# Designing a minibinder for a DUF4136 protein

How can a small protein grip a surface that mixes negative charge, greasy side chains and exposed backbone? Carboxylates need polar partners to replace their water, nonpolar patches need close cover, and a strand edge needs precisely aligned hydrogen bonds. The target, a DUF4136 domain-containing protein from Flavobacteriaceae, presents all of these. Every structure and outcome here is computed, and none is measured.

Target sequence: MKTLKSIFALVSLICLVSCSSSKQTTVLDDDYKLTTVEYQAEDNSIEDLLNSYSDKSKFKKGQSLKESTFIQERERIAKLIRENKDPNFSIDQVSFEVDTTSTKNKFSVTAVVKE

Starting 90-residue binder: GYKFEFKYKGKKINGYIVLEAYFDEESKTLDLLLERYAPEKNRNLLARMRIVLDDVSLDDIIKDGELDIEKIKEQIKKGAKIYYDFEYEN

Folding the sequences together gives this model.
């Protein structure tokens, strides 16, 4: 383990010489279009709350993957839960799963409320 | 697994700078620690992206010893699950 970290540190130095780029890229091309958004929580009352407000989702069917949408949706979910269930809810309990395995050039999203 | 380490201001993915990258060959997972400046919060925010790929090796995601975004995009076209944890403090 420690020997591998030393080797990786050397490799990382080489990568640094090659990595000076300000160009932004995305892992999904604009050709990928959103199909569905689902909500999951271990607490059924939270999951029911999320589902009952799914029409307020920041995600829109057919949109491209945009980080701003994930940020805005995470904030919406946290506010909704704080106002209706848990005023101490942490926004860090919201995560997302993106799945490209089902349909070519499509993706689906699951919003997951942890704990 | 294979750990990539970058200086601040390394490669960017989805508008984030890649701070660390780790590839677990057994689970085929590329684990990325990302950072961006959030002007609306006047601070840097962290994100974690885990990309679970199908039937890949390290050579399928690197070029010349470096993580290669275009190769990663090619592997995602074969199908992937991508886990996002955005906007948390380090």
């Amino acid at each position: 383990m420690k020997t591998l970290k030393s080797i990786f540190a050397l490799v990382s130095l080489i990568c640094l010489v090659s990595c000076s780029s300000s160009k932004q890229t995305t892992v999904l091309d604009d050709d990928y279009k959103l199909t569905t958004v689902e909500y999951q929580a271990e607490d059924n009352s939270i999951e029911d709350l999320l589902n009952s407000y799914s029409d307020k989702s920041k995600f829109k069917k057919g949109q491209s993957l945009k980080e701003s949408t994930f940020i805005q949706e995470r904030e919406r979910i946290a506010k909704l839960i704080r106002e209706n269930k848990d005023p101490n809810f942490s926004i860090d309990q919201v995560s997302f799963e993106v799945d490209t395995t089902s349909t070519k050039n499509k993706f689906s999203v699951t919003a997951v409320v942890k704990e | 697994g294979y750990k990539f380490e970058f200086k601040y201001k390394g490669k960017k993915i989805n508008g984030y700078i890649v701070l660390e990258a780790y590839f677990d060959e057994e689970s085929k997972t590329l684990d990325l620690l990302l950072e961006r400046y959030a002007p609306e919060k006047n601070r840097n925010l962290l994100a974690r992206m885990r990309i679970v790929l199908d039937d890949v090796s390290l050579d399928d995601i690197i070029k010349d010893g470096e993580l290669d975004i275009e190769k990663i995009k090619e592997q995602i076209k074969k199908g992937a699950k991508i886990y996002y944890d955005f906007e948390y403090e380090n």

Each mutant is built from, and compared with, the working design, meaning the best so far. Replacements are always in the binder and come in pairs, so their individual roles are inferences.

## The target's helix and acidic loop

Q: Y to I at position 2 changes a residue with no steady target contact, and R to F at position 36 changes one that grazes target I71. Does this damage predicted binding?

A: It does, severely: no reliable complex emerges, and the starting design stays. Losing a positive charge near an acidic surface may contribute.

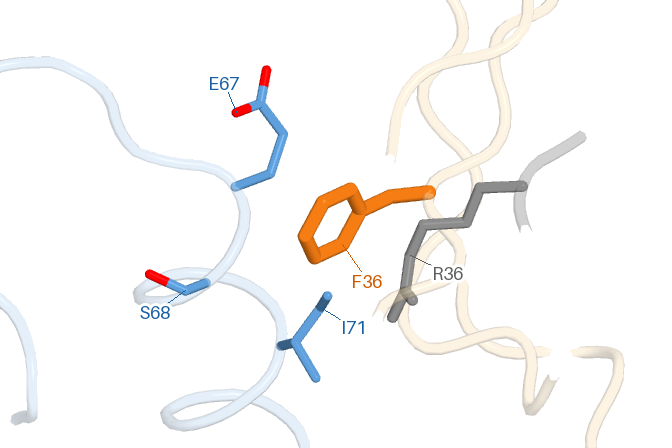
R to F at position 36 near target E67, S68 and I71, with the old side chain gray, the new one orange and target residues blue. These views use one predicted model apiece and draw its polar contacts as dashes; the text counts only contacts that most of the models share.

Q: A to H at position 47 alters a noncontacting residue, while K to R at position 77 alters one that brushes target D29 and Y32. How does this mutant fare?

A: It is predicted to fare better and becomes the working design. In a shifted pose, R77 forms salt bridges with target D29 and D31, rests against Y32 and hydrogen-bonds to N105. H47 makes no steady contact. Arginine's broad, flat guanidinium can serve several partners at once, which probably explains the gain.

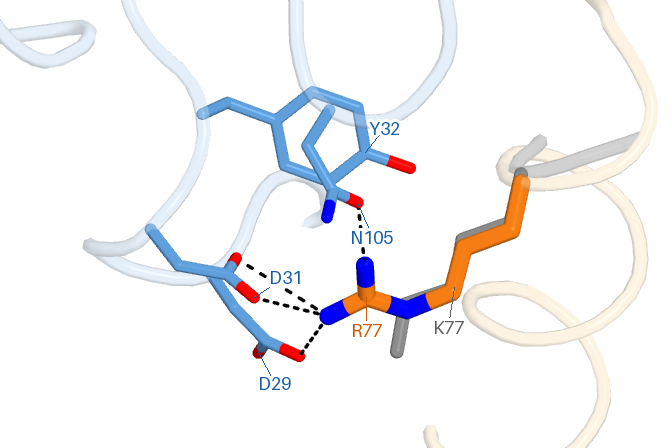
K to R at position 77, with target D29, D31, Y32 and N105.

Q: R to F at position 77 removes that network's central side chain, and A to D at position 80 changes a residue whose backbone bonds to target T100. Would this improve the design?

A: No, it is a large predicted setback, with no dependable pose. Phenylalanine cannot form salt bridges, and aspartate adds negative charge near target D99; either could be responsible.

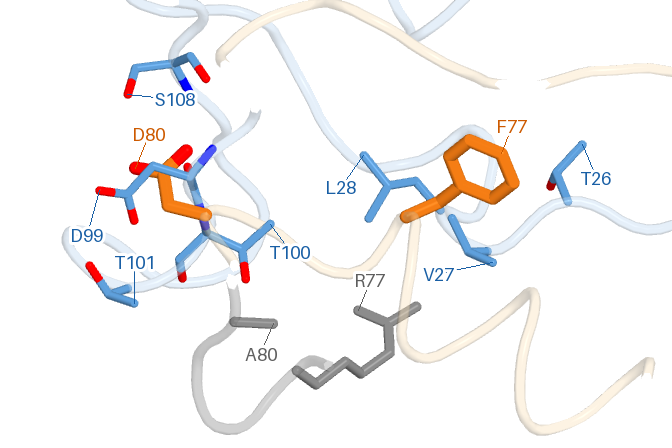
R to F at position 77 and A to D at position 80, near target L28, D99, T100 and T101.

Q: R to L at position 77 changes the same partner of the target's acidic loop, alongside Y to S at position 83, which lies against target E97. Is complex formation favored or disfavored?

A: Strongly disfavored in the prediction, which settles on no trustworthy arrangement. A nonpolar residue again seems a poor match for the aspartates, though serine also gives up tyrosine's broad packing surface.

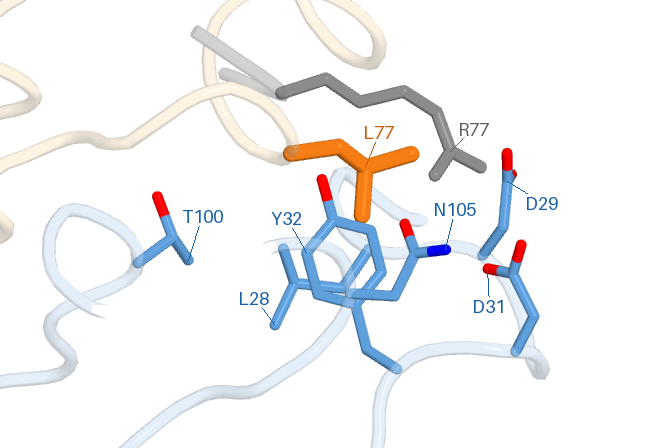
R to L at position 77, with target D29, D31, Y32 and N105.

Q: I to T at position 76 changes a residue touching target V27 and T100, with a backbone bond to the latter. G to Y at position 79 changes one that skims target T100 and T101. Does modelled binding suffer?

A: It does, greatly, leaving no credible pose. Threonine offers less nonpolar surface, and tyrosine may crowd a turn that needs glycine's flexibility.

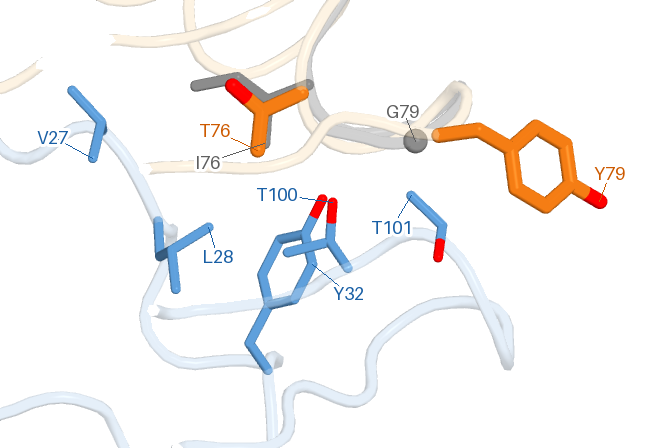
I to T at position 76 and G to Y at position 79, near target V27, T100 and T101.

Q: E to D at position 35 alters a noncontacting residue. K to R at position 73 alters one that touches target V27 and forms a salt bridge with D29. How does this mutant compare?

A: It is predicted to fare about equally, so the working design stays. R73 bonds to the backbone of target T26 instead. As the pose shifts, binder R36 pairs with target E67, but binder Y16, I76 and Y84 lose some packing. Gains and losses appear to cancel.

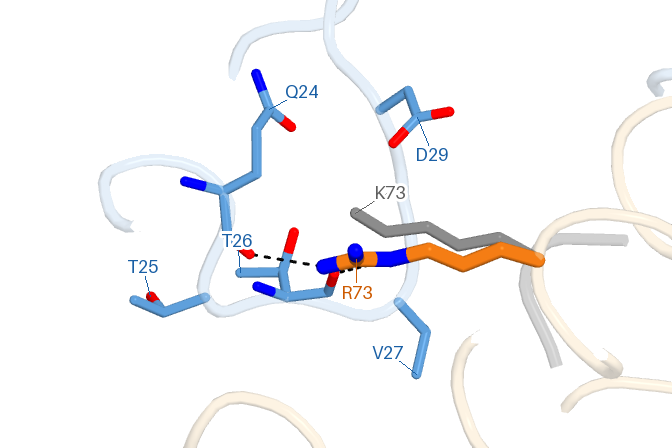
K to R at position 73, with target T26, V27 and D29.

## The binder's sheet

Q: E to Y at position 40 changes a residue with no steady contact, and E to K at position 87 changes one that grazes target D92. Would this be a better design?

A: Yes, it is a predicted improvement, and it is carried forward. Y40 lies against target I71 and E75, while K87 still only grazes D92. The pose moves, pairing binder R36 with target E67 and binder K41 with target E75, though binder K73 loses its salt bridge. Added ring packing and reduced negative charge both plausibly suit this acidic surface.

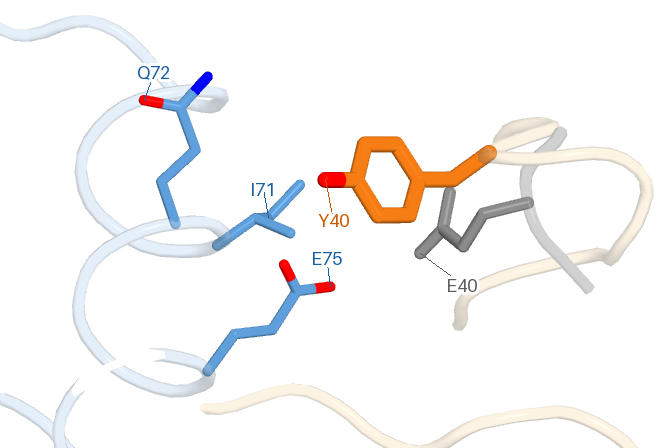
E to Y at position 40, with target I71, Q72 and E75.

Q: L to F at position 45 changes a residue touching target I71. Y to L at position 84 changes one that contacts target F70 and pairs backbones with F96. Is complex formation favored?

A: It is predicted to be essentially unaffected, and the mutant is set aside. F45 loses its contact, whereas L84 keeps the backbone pairing and nestles among target V27, F70 and V98. Binder K73 regains its salt bridge as R77 loses its own. Leucine seems adequate for this greasy patch.

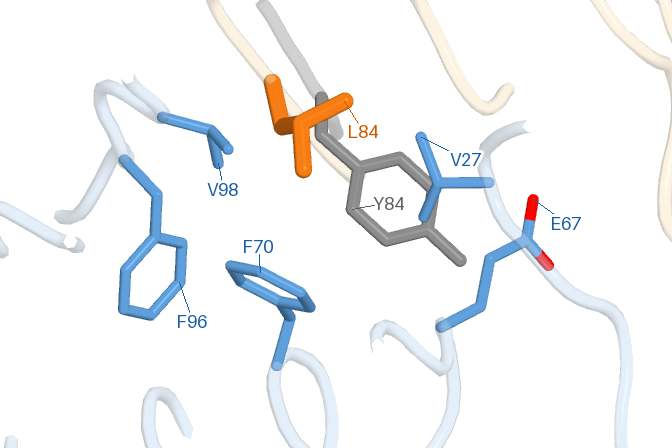
Y to L at position 84, with target V27, F70, F96 and V98.

Q: F to Y at position 23 and P to K at position 39 both change residues without steady target contacts. Does this harm predicted binding?

A: It does; the mutant is worse. Neither new residue engages the target. Binder H47 gains a hydrogen bond to target E67, and binder D85 leaves target S95, but these changes do not clearly explain the decline.

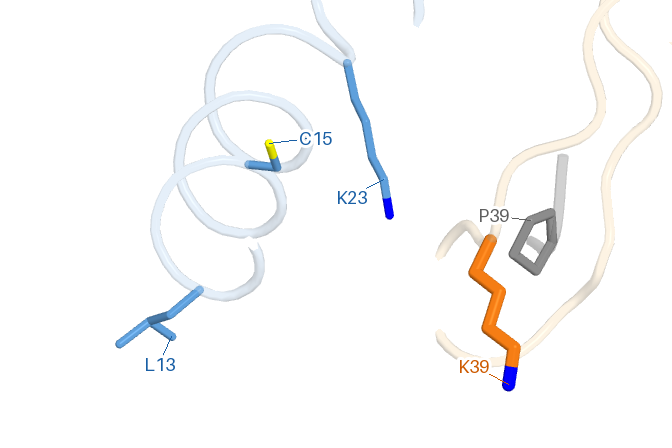
P to K at position 39, with target L13, C15 and K23.

Q: P to I at position 39 revisits that noncontacting site, while I to F at position 51 changes a residue resting on target V27. How does this mutant fare?

A: Far worse in the prediction, with no convincing complex. Phenylalanine may be too bulky beside the valine. Alternatively, proline may help shape the binder, since both mutants lacking it lose ground.

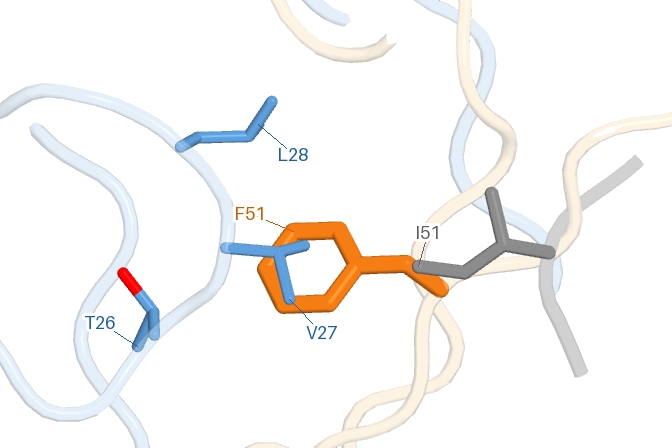
I to F at position 51, with target T26, V27 and L28.

## Around target T100, E67 and V27

Q: I to V at position 13 trims a residue that brushes target V27, and A to S at position 80 alters the backbone partner of target T100. Would this improve the design?

A: No, it is a large predicted setback. V13 loses touch, while S80 keeps its backbone bonds and adds a hydrogen bond to T100. The pose shifts, and binder D85 and F86 lose packing, although other contacts form. The contacts explain the size of the drop poorly; an extra hydrogen bond is no guarantee.

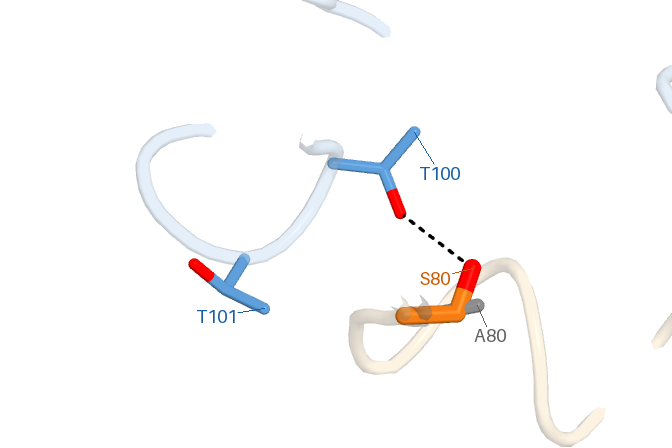
A to S at position 80, with target T100 and T101.

Q: R to K at position 36 changes the salt-bridge partner of target E67, and E to D at position 70 changes a noncontacting residue. Is complex formation favored or disfavored?

A: Favored in the prediction, making this the working design. K36 keeps the salt bridge, D70 stays out of contact, and a shifted pose lets the backbone of binder I76 bond to target T100. Both replacements preserve charge, so a subtle adjustment of fit may be responsible.

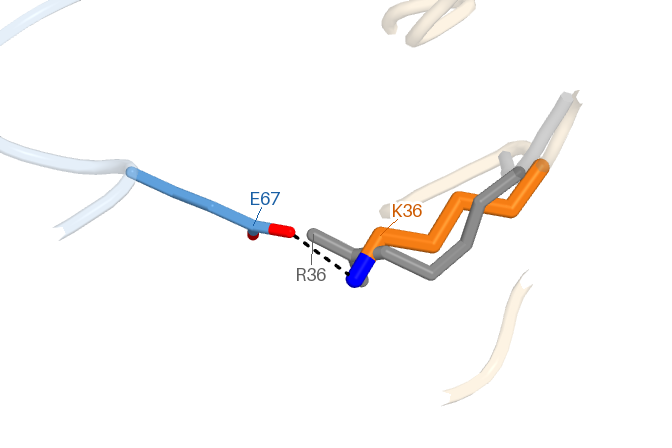
R to K at position 36, with target E67.

Q: K to R at position 12 changes a residue now out of contact, and K to W at position 36 changes the one paired with target E67. Does modelled binding suffer?

A: It does, badly. The pose moves, R12 finds no partner, and W36 only grazes E67. Together with the earlier phenylalanine mutant, this suggests that position 36 needs positive charge more than a ring.

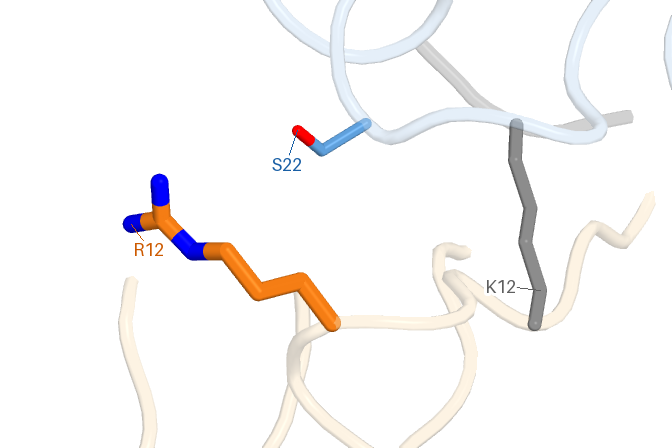
K to R at position 12, with target S22.

Q: N to H at position 14 alters a residue touching target T26, and Y to L at position 83 alters the one lying against target E97. How does this mutant compare?

A: It is predicted to fare worse. In a shifted pose, H14 contacts target T26 and V27, but L83 merely skims target S95, F96 and E97. Binder R77 also loses a backbone bond to target Y32. Like serine before it, leucine may cover the target's strand less well than tyrosine.

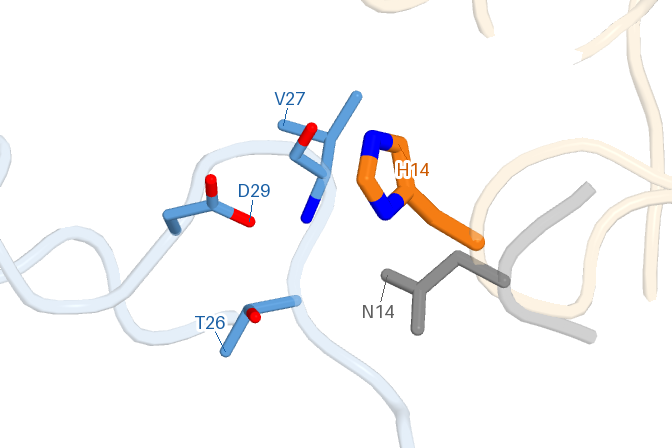
N to H at position 14, with target T26, V27 and D29.

Q: M to A at position 49 and D to K at position 54 both change residues lacking steady target contacts. Would this be a better design?

A: Yes, it is a predicted improvement and becomes the working design. A49 grazes target V27, and K54 has no partner. The pose shifts: binder Y16 settles on target V27, binder N14 bonds to target D29, and binder H47 bonds to target E67, at some cost in packing elsewhere. The smaller side chain may make room, and the charge reversal may suit the acidic target.

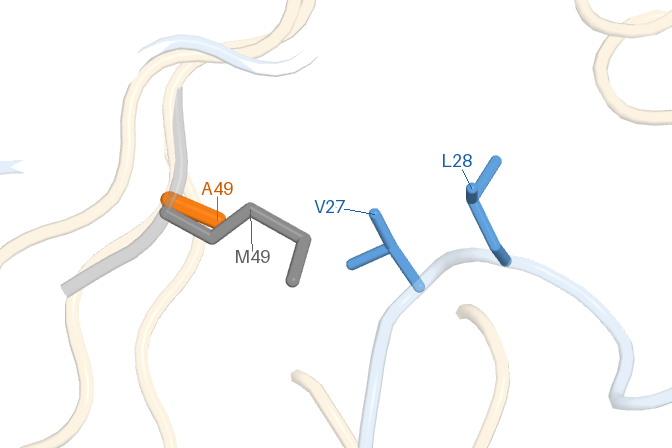
M to A at position 49, with target V27 and L28.

Q: Y to Q at position 16 changes a residue that covers target T26 and V27 and hydrogen-bonds to E67. K to H at position 41 changes the salt-bridge partner of target E75. Is complex formation favored?

A: It is strongly disfavored in the model. Q16 retains only T26, H41 loses contact, and binder I13 and N14 lose interactions as the pose moves. Glutamine lacks the ring and histidine is mostly uncharged, so both may contribute.

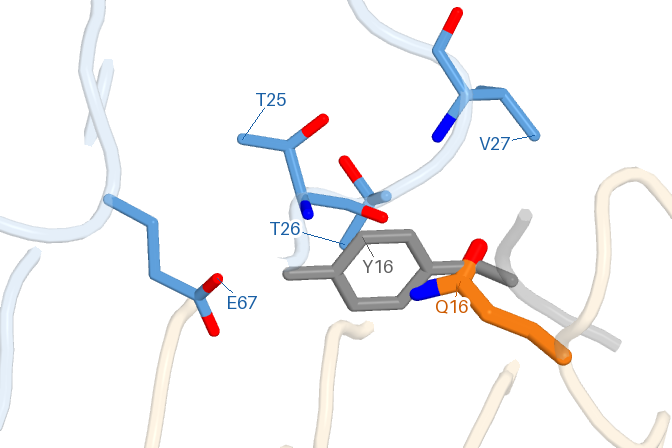
Y to Q at position 16, with target T26, V27 and E67.

Q: L to F at position 33 alters a noncontacting residue, and F to Y at position 86 alters one nestled against target F70, R74 and F96. Does this damage predicted binding?

A: It doesn't; predicted binding holds steady, and the working design stays. F33 makes no contact. Y86 keeps F70 and R74 and hydrogen-bonds to target E67, but leaves F96, apparently an even trade.

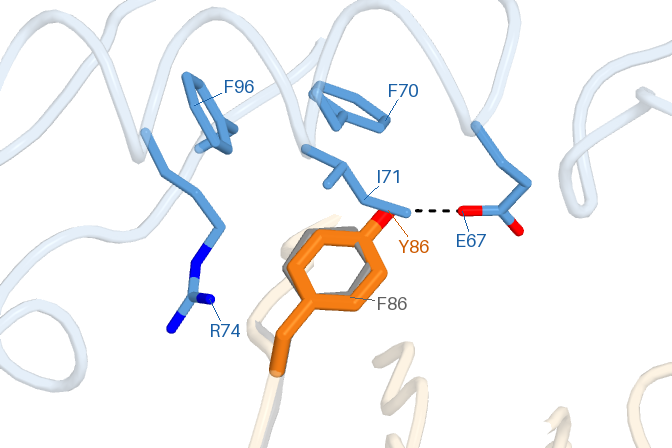
F to Y at position 86, with target E67, F70, R74 and F96.

## The whole interface

The best design carries binder K36, Y40, H47, A49, K54, D70, R77 and K87. Its predicted binding is far better than the starting design's, and its interface is modelled with confidence.

Final sequence: GYKFEFKYKGKKINGYIVLEAYFDEESKTLDLLLEKYAPYKNRNLLHRARIVLKDVSLDDIIKDGELDIDKIKEQIRKGAKIYYDFKYEN

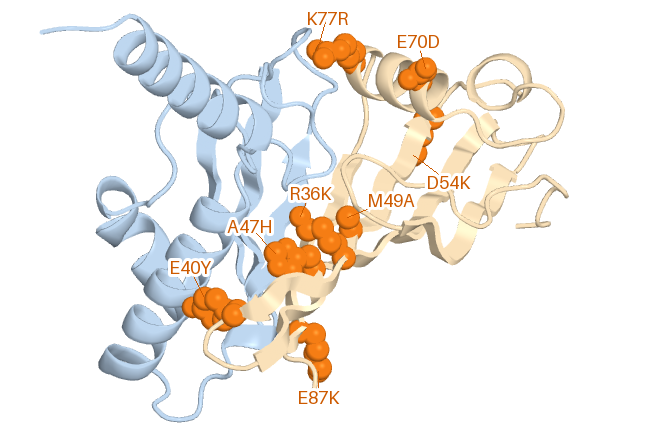
The final complex, with the target pale blue, the binder pale orange and side chains that differ from the start as orange spheres.

The predictions favor a binder that pairs with the target's strand edge, using the backbones of positions 80, 82 and 84 against target T100, V98 and F96. Nonpolar side chains cover the greasy patches: binder I13, Y16, I51 and I82 around target V27, tyrosine or leucine at 84 and an aromatic ring at 86 against target F70, and binder Y40 and L45 against target I71.

They also favor positive charge facing the target's acids: arginine at binder position 77 for target D29 and D31, and lysines at 36 and 41 for target E67 and E75. Small residues at binder positions 49, 79 and 80, proline at 39 and tyrosine at 83 appear worth keeping.

With the caution that no replacement is tested alone, the predictions argue against nonpolar or aromatic residues at binder positions 36 and 77, extra bulk at 51 and 79, polar replacements at 76 and 80, and removing the rings at 16 and 83.